# Mutational analysis of an antibody Fv against a SinR family protein

The target is a bacterial SinR family protein: MMTTYIVTFEVNDDFKKNQLKEKLKQYSGYCPIHDNCWAVISDQSASQIRDFLSKDLPASERIFVIRSGIEAAWTNPYSTNNSEWLKERL

Starting Fv, with VH and VL each numbered sequentially: VH: EVQLVESGGGLVQPGGSLRLSCAASGFTFSDYAMTWVRQAPGKGLEWVSVIYIGGESHYADSVKGRFTISRHNSKNTLFLQMNSLRAEDTAVYYCARAISPDSFHVWGQGTTVTVSS VL: DIQMTQSPSSLSASVGDRVTITCRASQSIYTNLNWYQQKPGKAPKLLIFAADYLQTGAPSRFSGSGSGTDFTLTISSLQPEDFATYYCQQDFTAESRTFGQGTKLEIK

Modelled complex:
Amino acid sequence: MMTTYIVTFEVNDDFKKNQLKEKLKQYSGYCPIHDNCWAVISDQSASQIRDFLSKDLPASERIFVIRSGIEAAWTNPYSTNNSEWLKERL
Amino acid sequence: EVQLVESGGGLVQPGGSLRLSCAASGFTFSDYAMTWVRQAPGKGLEWVSVIYIGGESHYADSVKGRFTISRHNSKNTLFLQMNSLRAEDTAVYYCARAISPDSFHVWGQGTTVTVSS
Amino acid sequence: DIQMTQSPSSLSASVGDRVTITCRASQSIYTNLNWYQQKPGKAPKLLIFAADYLQTGAPSRFSGSGSGTDFTLTISSLQPEDFATYYCQQDFTAESRTFGQGTKLEIK
């Protein structure tokens, strides 16, 4: 079952952070929320997503993955398309 | 060594069908989104389709409803089923791994599809 | 349906020149833009991802800039091996990964 996850990350090296963002684009749905927070759609568990994203990162970096709930709100989405994506999938 | 090798191209009449295959090796195939990109003779690159880790897929408007992308992760193989072929589908078809960290982008050498009477 | 328009369609330049190629998106794609190089008879190679990040192994004379709708690929000092066609590509949403029409760079 495909579900939406919120992925937050604290990655000190900008190059590594952007590589992480490119890794997030391997999922069937993805939506940037802000520089350190993306939504993704996956049939994997939160721990599988964490493991996939973290395997190429130093152990000191932080990744948090949570399954989305039933309610969400945001300000200043990157685009109208991103706002519609979030309305449909969060 | 990371490789993608396309096969299944050939000459086909308008309205016909063709199935392209892409054999992957040297990397964990199931960890990557995969794409098909085509290039008509003397023309630019045109994105055709993408399939993501979970198996969901999307298509360019020009092929939607006629082409189906699929993957068989245990065999490291990507497919493109092309139905109702048209002359404008004539191109070299590349399979490519979607952009990913820590590696060069990986494209195959392409397979040629010619649609003509 | 995000359209990508490149400019110019072709250009000629001399070895050592600074070369600039532009790409415009039909709507904001923020920094979700990639640049590829393609030599005749070869598959494309990724040069730049996320608008301004140089892909590992790409020459440092290549750089990218821009965000929103307007993007630029720059070659600081053109080399003979840079004779190729260059494409931009957006990957802003999961639904499409459209390319620009290409810019052919010829070395005089």

All structures, and all judgements of whether a mutation strengthens, weakens or maintains binding, are computed rather than measured.

## Round 1. VH Y52R, VH D102N and VL A94L

Together, VH Y52R, VH D102N and VL A94L sharply lower predicted affinity. In the starting design, VH Y52 lies against target Q26, Y27, S28 and Y30, VH D102 hydrogen-bonds to target Q19 near the like-charged target D56, and VL A94 touches target Y30. The variant cannot be placed reliably, and no single mutation can be blamed. The starting Fv remains the working design.

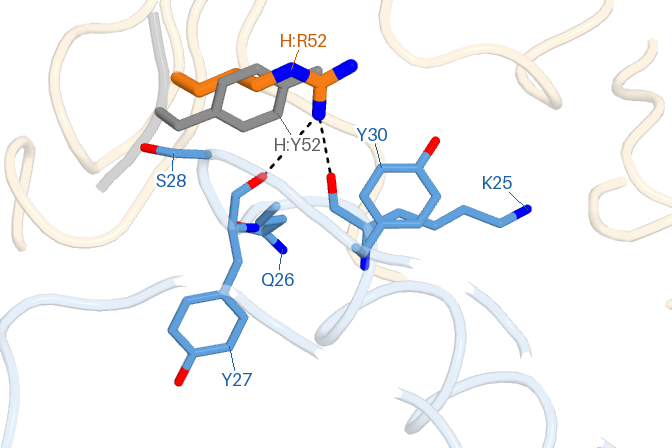
VH Y52R beside target K25, Q26, Y27, S28 and Y30, with the old side chain gray, the new one orange and target residues blue. Only one of the repeated predictions is pictured each time, with dashes for its possible hydrogen bonds; the text goes by what most predictions agree on, which may be fewer bonds.

## Round 2. VH P101Y

VH P101Y is probably indistinguishable from the working design in modelled binding. Tyrosine keeps this CDR-H3 proline's packing against target Q19 and K23 and adds a backbone hydrogen bond to Q19. The larger ring brings no evident benefit and is not retained.

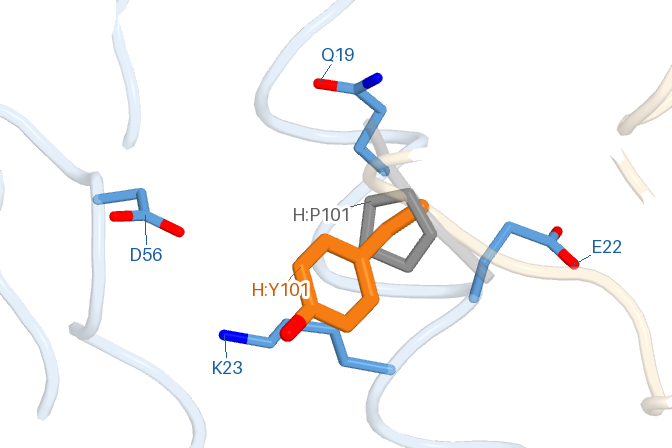
VH P101Y with target Q19, E22, K23 and D56.

## Round 3. VH P101V, VL E95D and VL R97Q

In terms of predicted binding, VH P101V, VL E95D and VL R97Q make the Fv inferior to the working design. Originally, the proline rests on target Q19 and K23, VL E95 forms a salt bridge with target R89, and VL R97 hydrogen-bonds to the backbone of target K25. The shorter CDR-L3 side chains may fall short of their partners, but the variant's pose is uncertain and the effects cannot be separated.

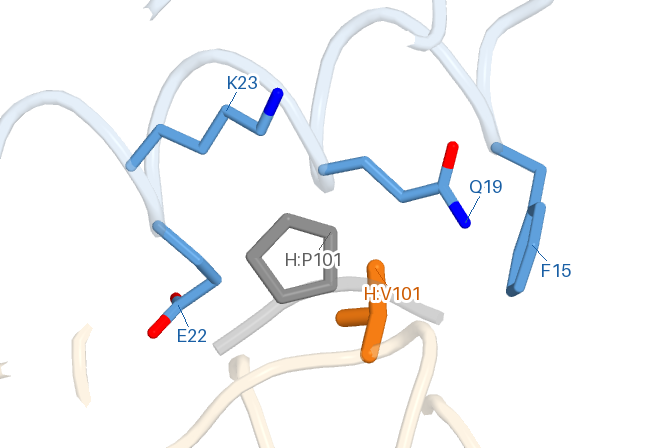
VH P101V with target F15, Q19, E22 and K23.

## Round 4. VH Y52I

VH Y52I is a predicted loss for binding. Isoleucine at this CDR-H2 position still meets target Y27 and S28 but gives up Q26 and Y30, and a new contact between VH A98 and target Q26 does not compensate. The broad aromatic ring appears to cover this stretch better than a compact, branched side chain.

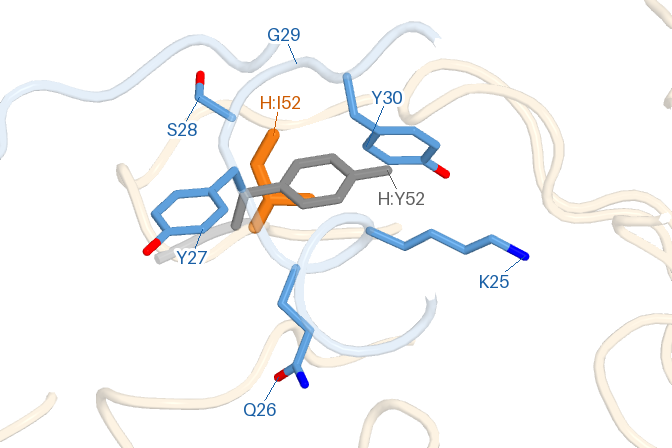
VH Y52I with target residues K25 through Y30.

## Round 5. VL D91L

With VL D91L, the modelled hold on the target is looser. The CDR-L3 aspartate forms a salt bridge with target K25 and a backbone hydrogen bond with target Y30, although it lies near the acidic target E22. No reliable pose emerges for leucine, but losing the attraction to K25 plausibly costs more than relieving repulsion from E22 returns.

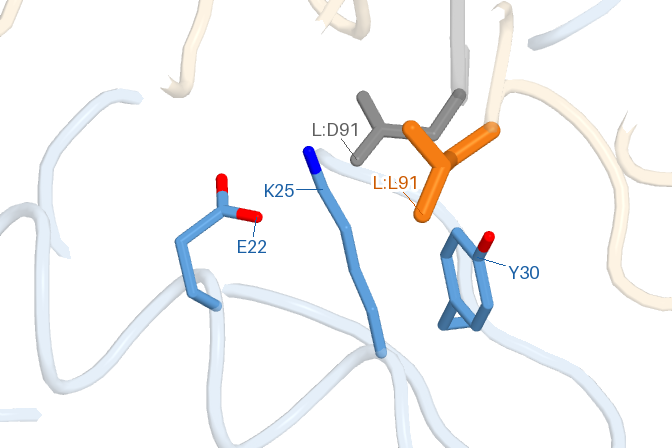
VL D91L with target E22, K25 and Y30.

## Round 6. VL N32D

The effect of VL N32D is to lower predicted affinity. The CDR-L1 asparagine hydrogen-bonds to target K25, while the aspartate variant has no dependable model. Although a carboxylate could pair with lysine, VL D91 and target E22 are already nearby, so more negative charge may be unwelcome.

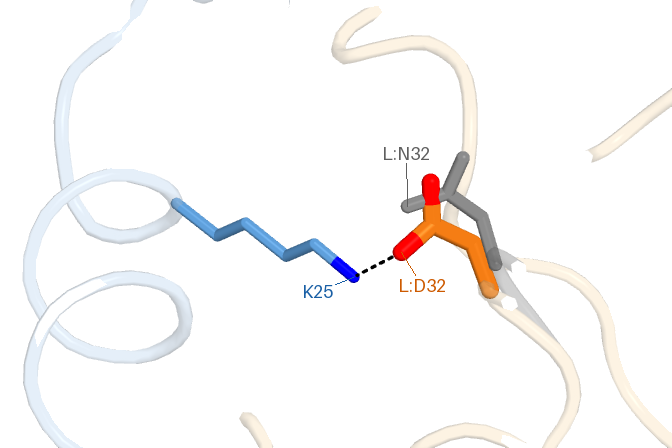
VL N32D with target K25.

## Round 7. VH E56D

VH E56D registers in the predictions as probably tighter than the working design. Both acids pack against and hydrogen-bond to target S28. The gains lie elsewhere: VL S28 bonds to the backbone of target Y78, VL Y30 bonds to target D35, and VL A94 touches target G29. Shortening this CDR-H2 side chain by one methylene may let the Fv settle more favorably. The mutation is carried forward.

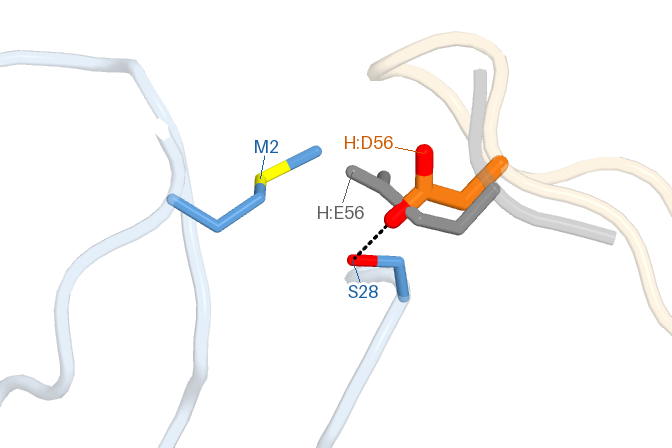
VH E56D with target M2 and S28.

## Round 8. VH Y52R

For binding the target, VH Y52R alone is predicted to be far inferior to the working design. Tyrosine spans target Q26, Y27, S28 and Y30, whereas arginine leaves the Fv without a credible placement. This mutation could therefore account for round 1, though its companions there remain untested alone. A flexible cation seems an especially poor substitute for the ring.

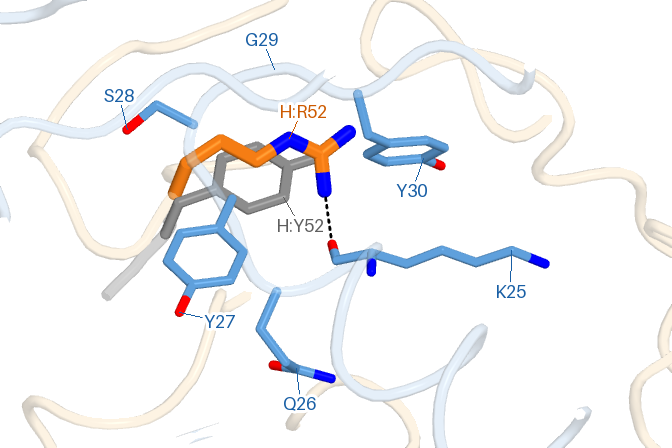
VH Y52R with target residues K25 through Y30.

## Round 9. VL F92L

VL F92L is a loss for computed binding. The CDR-L3 phenylalanine reaches target S79 and N82, but leucine reaches only N82. Hydrogen bonds from VH D56 to target S28 and from VL Y30 to target Y78 also disappear, suggesting that the ring helps seat the wider interface.

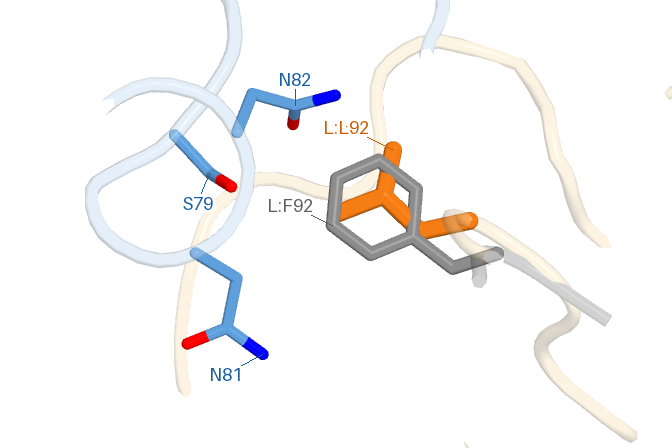
VL F92L with target S79, N81 and N82.

## Round 10. VH G54N, VH S103T and VL L54Y

The combination of VH G54N, VH S103T and VL L54Y tightens the predicted hold on the target. Where VH G54 only grazes target M2 and D43, asparagine hydrogen-bonds to target S28. VH 103 makes no persistent contact before or after, VL 54 still only brushes target F15, and VL A94 loses target G29. The new bond is a plausible contributor, but its effect is not isolated. All three mutations enter the working design.

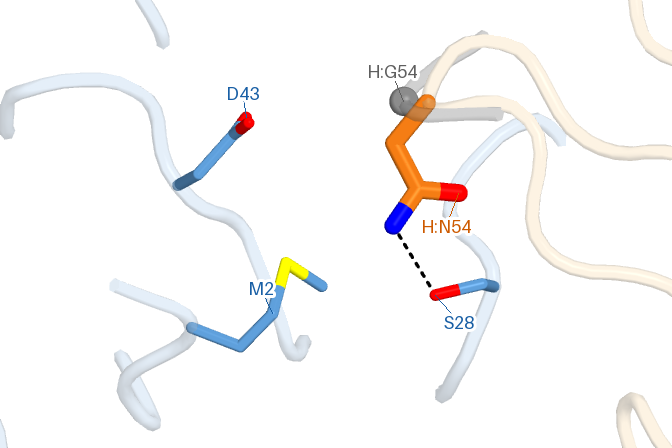
VH G54N with target M2, S28 and D43.

## Round 11. VH P101E

In this binder, VH P101E raises predicted affinity. Glutamate keeps the packing against target Q19 and K23, and the backbone bond to Q19 that proline also makes by this stage. Elsewhere, VH S100 now meets target Q26, VH T103 meets target F15, and VL A50 meets target N18. Since tyrosine gives no gain in round 2, negative charge near K23 may matter more than removing proline, although no salt bridge is seen. The mutation is retained.

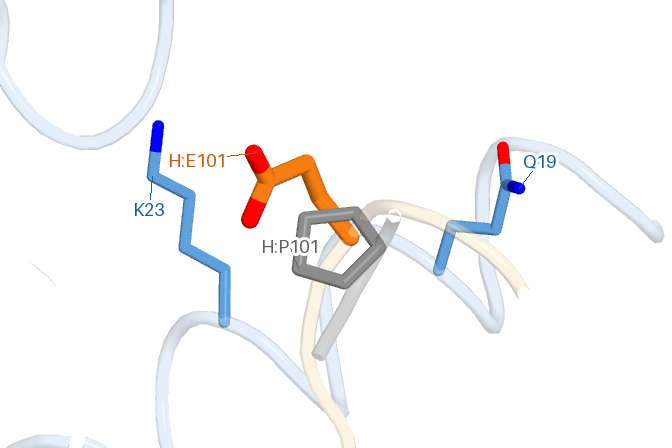
VH P101E with target Q19 and K23.

## Round 12. VH Y32N, VH S100G and VL F49Q

VH Y32N, VH S100G and VL F49Q together are expected to bind far more loosely than the working design. VH 32 only skims target Q26 either way, while glycine forfeits the packing of VH S100 against Q26. The framework residue VL F49 covers target F15, N18 and E22; glutamine hydrogen-bonds to N18 and E22 but leaves F15.

Although VL A94 gains target S28, VH I99 loses its backbone bond to target Q26, and VH E101 and T103 lose target K23 and F15, respectively. A more flexible CDR-H3 and the missing VL ring may both contribute.

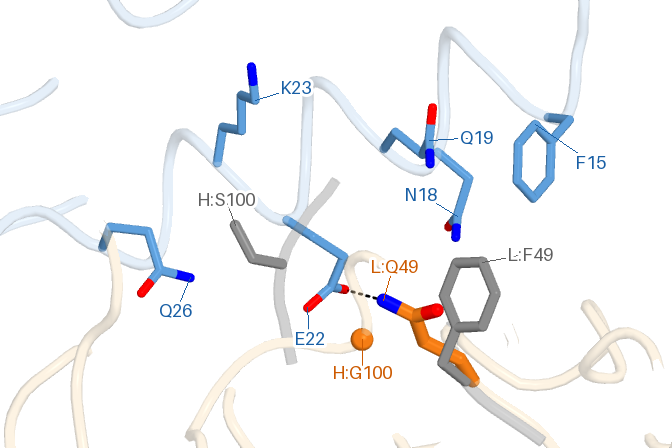
VL F49Q and VH S100G with target F15, N18, Q19, E22, K23 and Q26.

## Round 13. VH S100T

In terms of modelled binding, VH S100T leaves the Fv inferior to the working design. Serine sits against target Q26, whereas threonine makes only glancing contact with target E22, K23 and Q26. Its extra methyl group may prevent the loop from fitting closely against this helix.

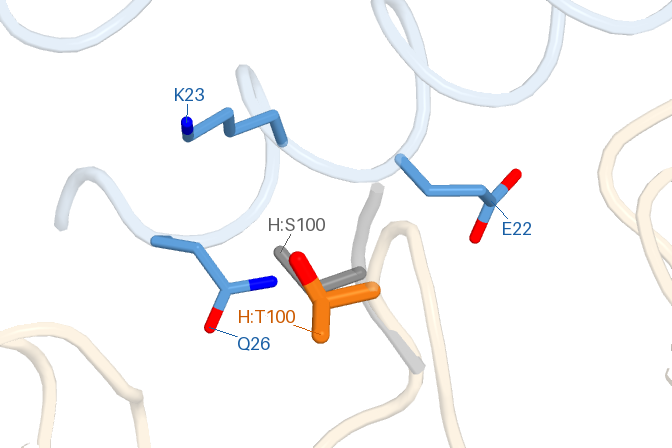
VH S100T with target E22, K23 and Q26.

## Round 14. VL D91L

VL D91L, repeated on the present working design, is a large predicted loss. Leucine preserves the backbone bond to target Y30 but loses both the salt bridge and the packing with target K25, and VH S100 leaves target Q26. New packing of VL N32 against target K25 and VL A94 against target S28 does not make up the difference. As in round 5, the charge pair appears important.

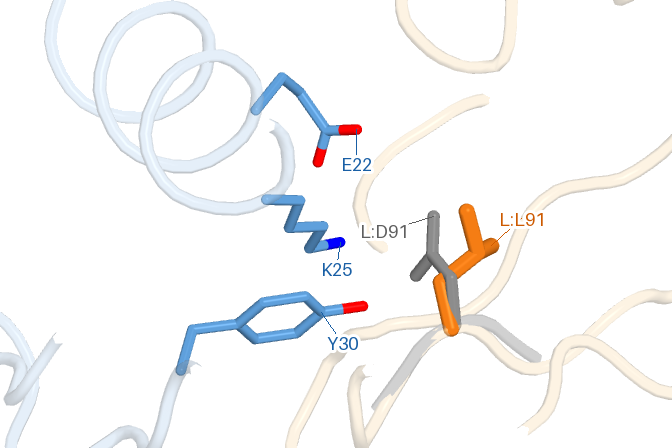
VL D91L with target E22, K25 and Y30.

## Round 15. VH A33H, VH S100R and VL Y30I

With VH A33H, VH S100R and VL Y30I, the computed hold is much looser. Beforehand, the small VH A33 and S100 both touch target Q26, with A33 adding a backbone hydrogen bond, while VL Y30 bonds to target D35 and Y78 and leans on Y78. The variant yields no trustworthy pose. Crowding around Q26 and loss of the tyrosine's bonds are both possible causes.

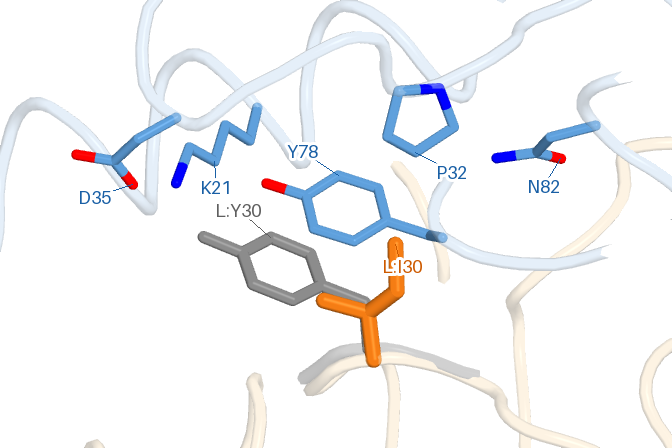
VL Y30I, with the variant laid onto the earlier design's pose, near target K21, P32, D35, Y78 and N82.

## Round 16. VL A94W

VL A94W lowers predicted affinity. Alanine touches only target Y30, and tryptophan extends this to target G29 and W85, but VH N54 loses its hydrogen bond to target S28. The bulky ring may gain local packing at the expense of the fit elsewhere, and it is not kept.

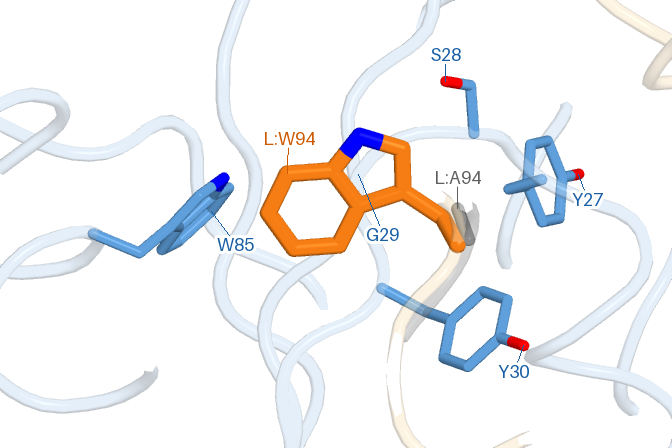
VL A94W with target Y27, S28, G29, Y30 and W85.

## The resulting design and the target's preferences

The best design is the working design from round 11, carrying VH G54N, E56D, P101E and S103T with VL L54Y. It is predicted to bind far better than the starting Fv, and its interface is modelled with confidence.

Final sequence: VH: EVQLVESGGGLVQPGGSLRLSCAASGFTFSDYAMTWVRQAPGKGLEWVSVIYINGDSHYADSVKGRFTISRHNSKNTLFLQMNSLRAEDTAVYYCARAISEDTFHVWGQGTTVTVSS VL: DIQMTQSPSSLSASVGDRVTITCRASQSIYTNLNWYQQKPGKAPKLLIFAADYYQTGAPSRFSGSGSGTDFTLTISSLQPEDFATYYCQQDFTAESRTFGQGTKLEIK

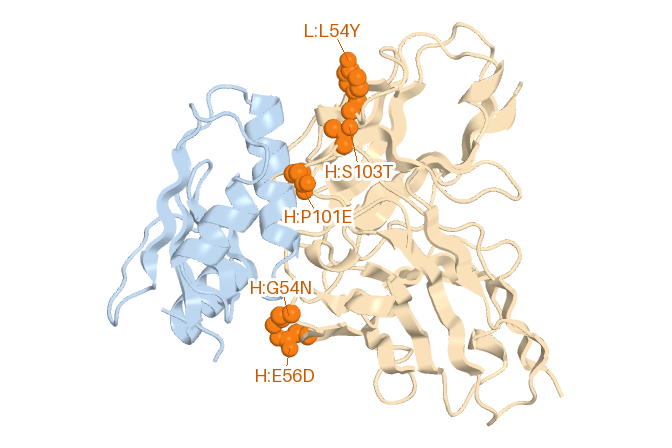
The final complex, with the target pale blue, the binder pale orange and side chains that differ from the start shown as orange spheres.

The predictions favor an interface centered on target K25 through Y30. Target K25 is best served by an acid at VL 91 and a neutral amide at VL 32, with VL R97 engaging its backbone. Target Q26 takes backbone hydrogen bonds from VH A33, I53 and I99, and suits a small serine at VH 100. The adjoining loop favors an aromatic ring at VH 52 and short polar partners for target S28: aspartate at VH 56 and, less certainly, asparagine at VH 54.

Around this center, the models favor glutamate at VH 101 near target K23, and phenylalanine at VL 92 against target P32, Y78, S79 and N82. Aromatic residues also line the flanks, with VL F49 and Y53 against target F15 and N18, and VL Y30 against target Y78, although none is tested alone.

The predictions disfavor removing the charge at VL 91, adding one at VL 32, replacing the rings at VH 52 or VL 92, and adding bulk at VH 100 or VL 94. They favor modest changes that preserve the existing polar contacts and aromatic packing over larger side chains that simply touch more of the target.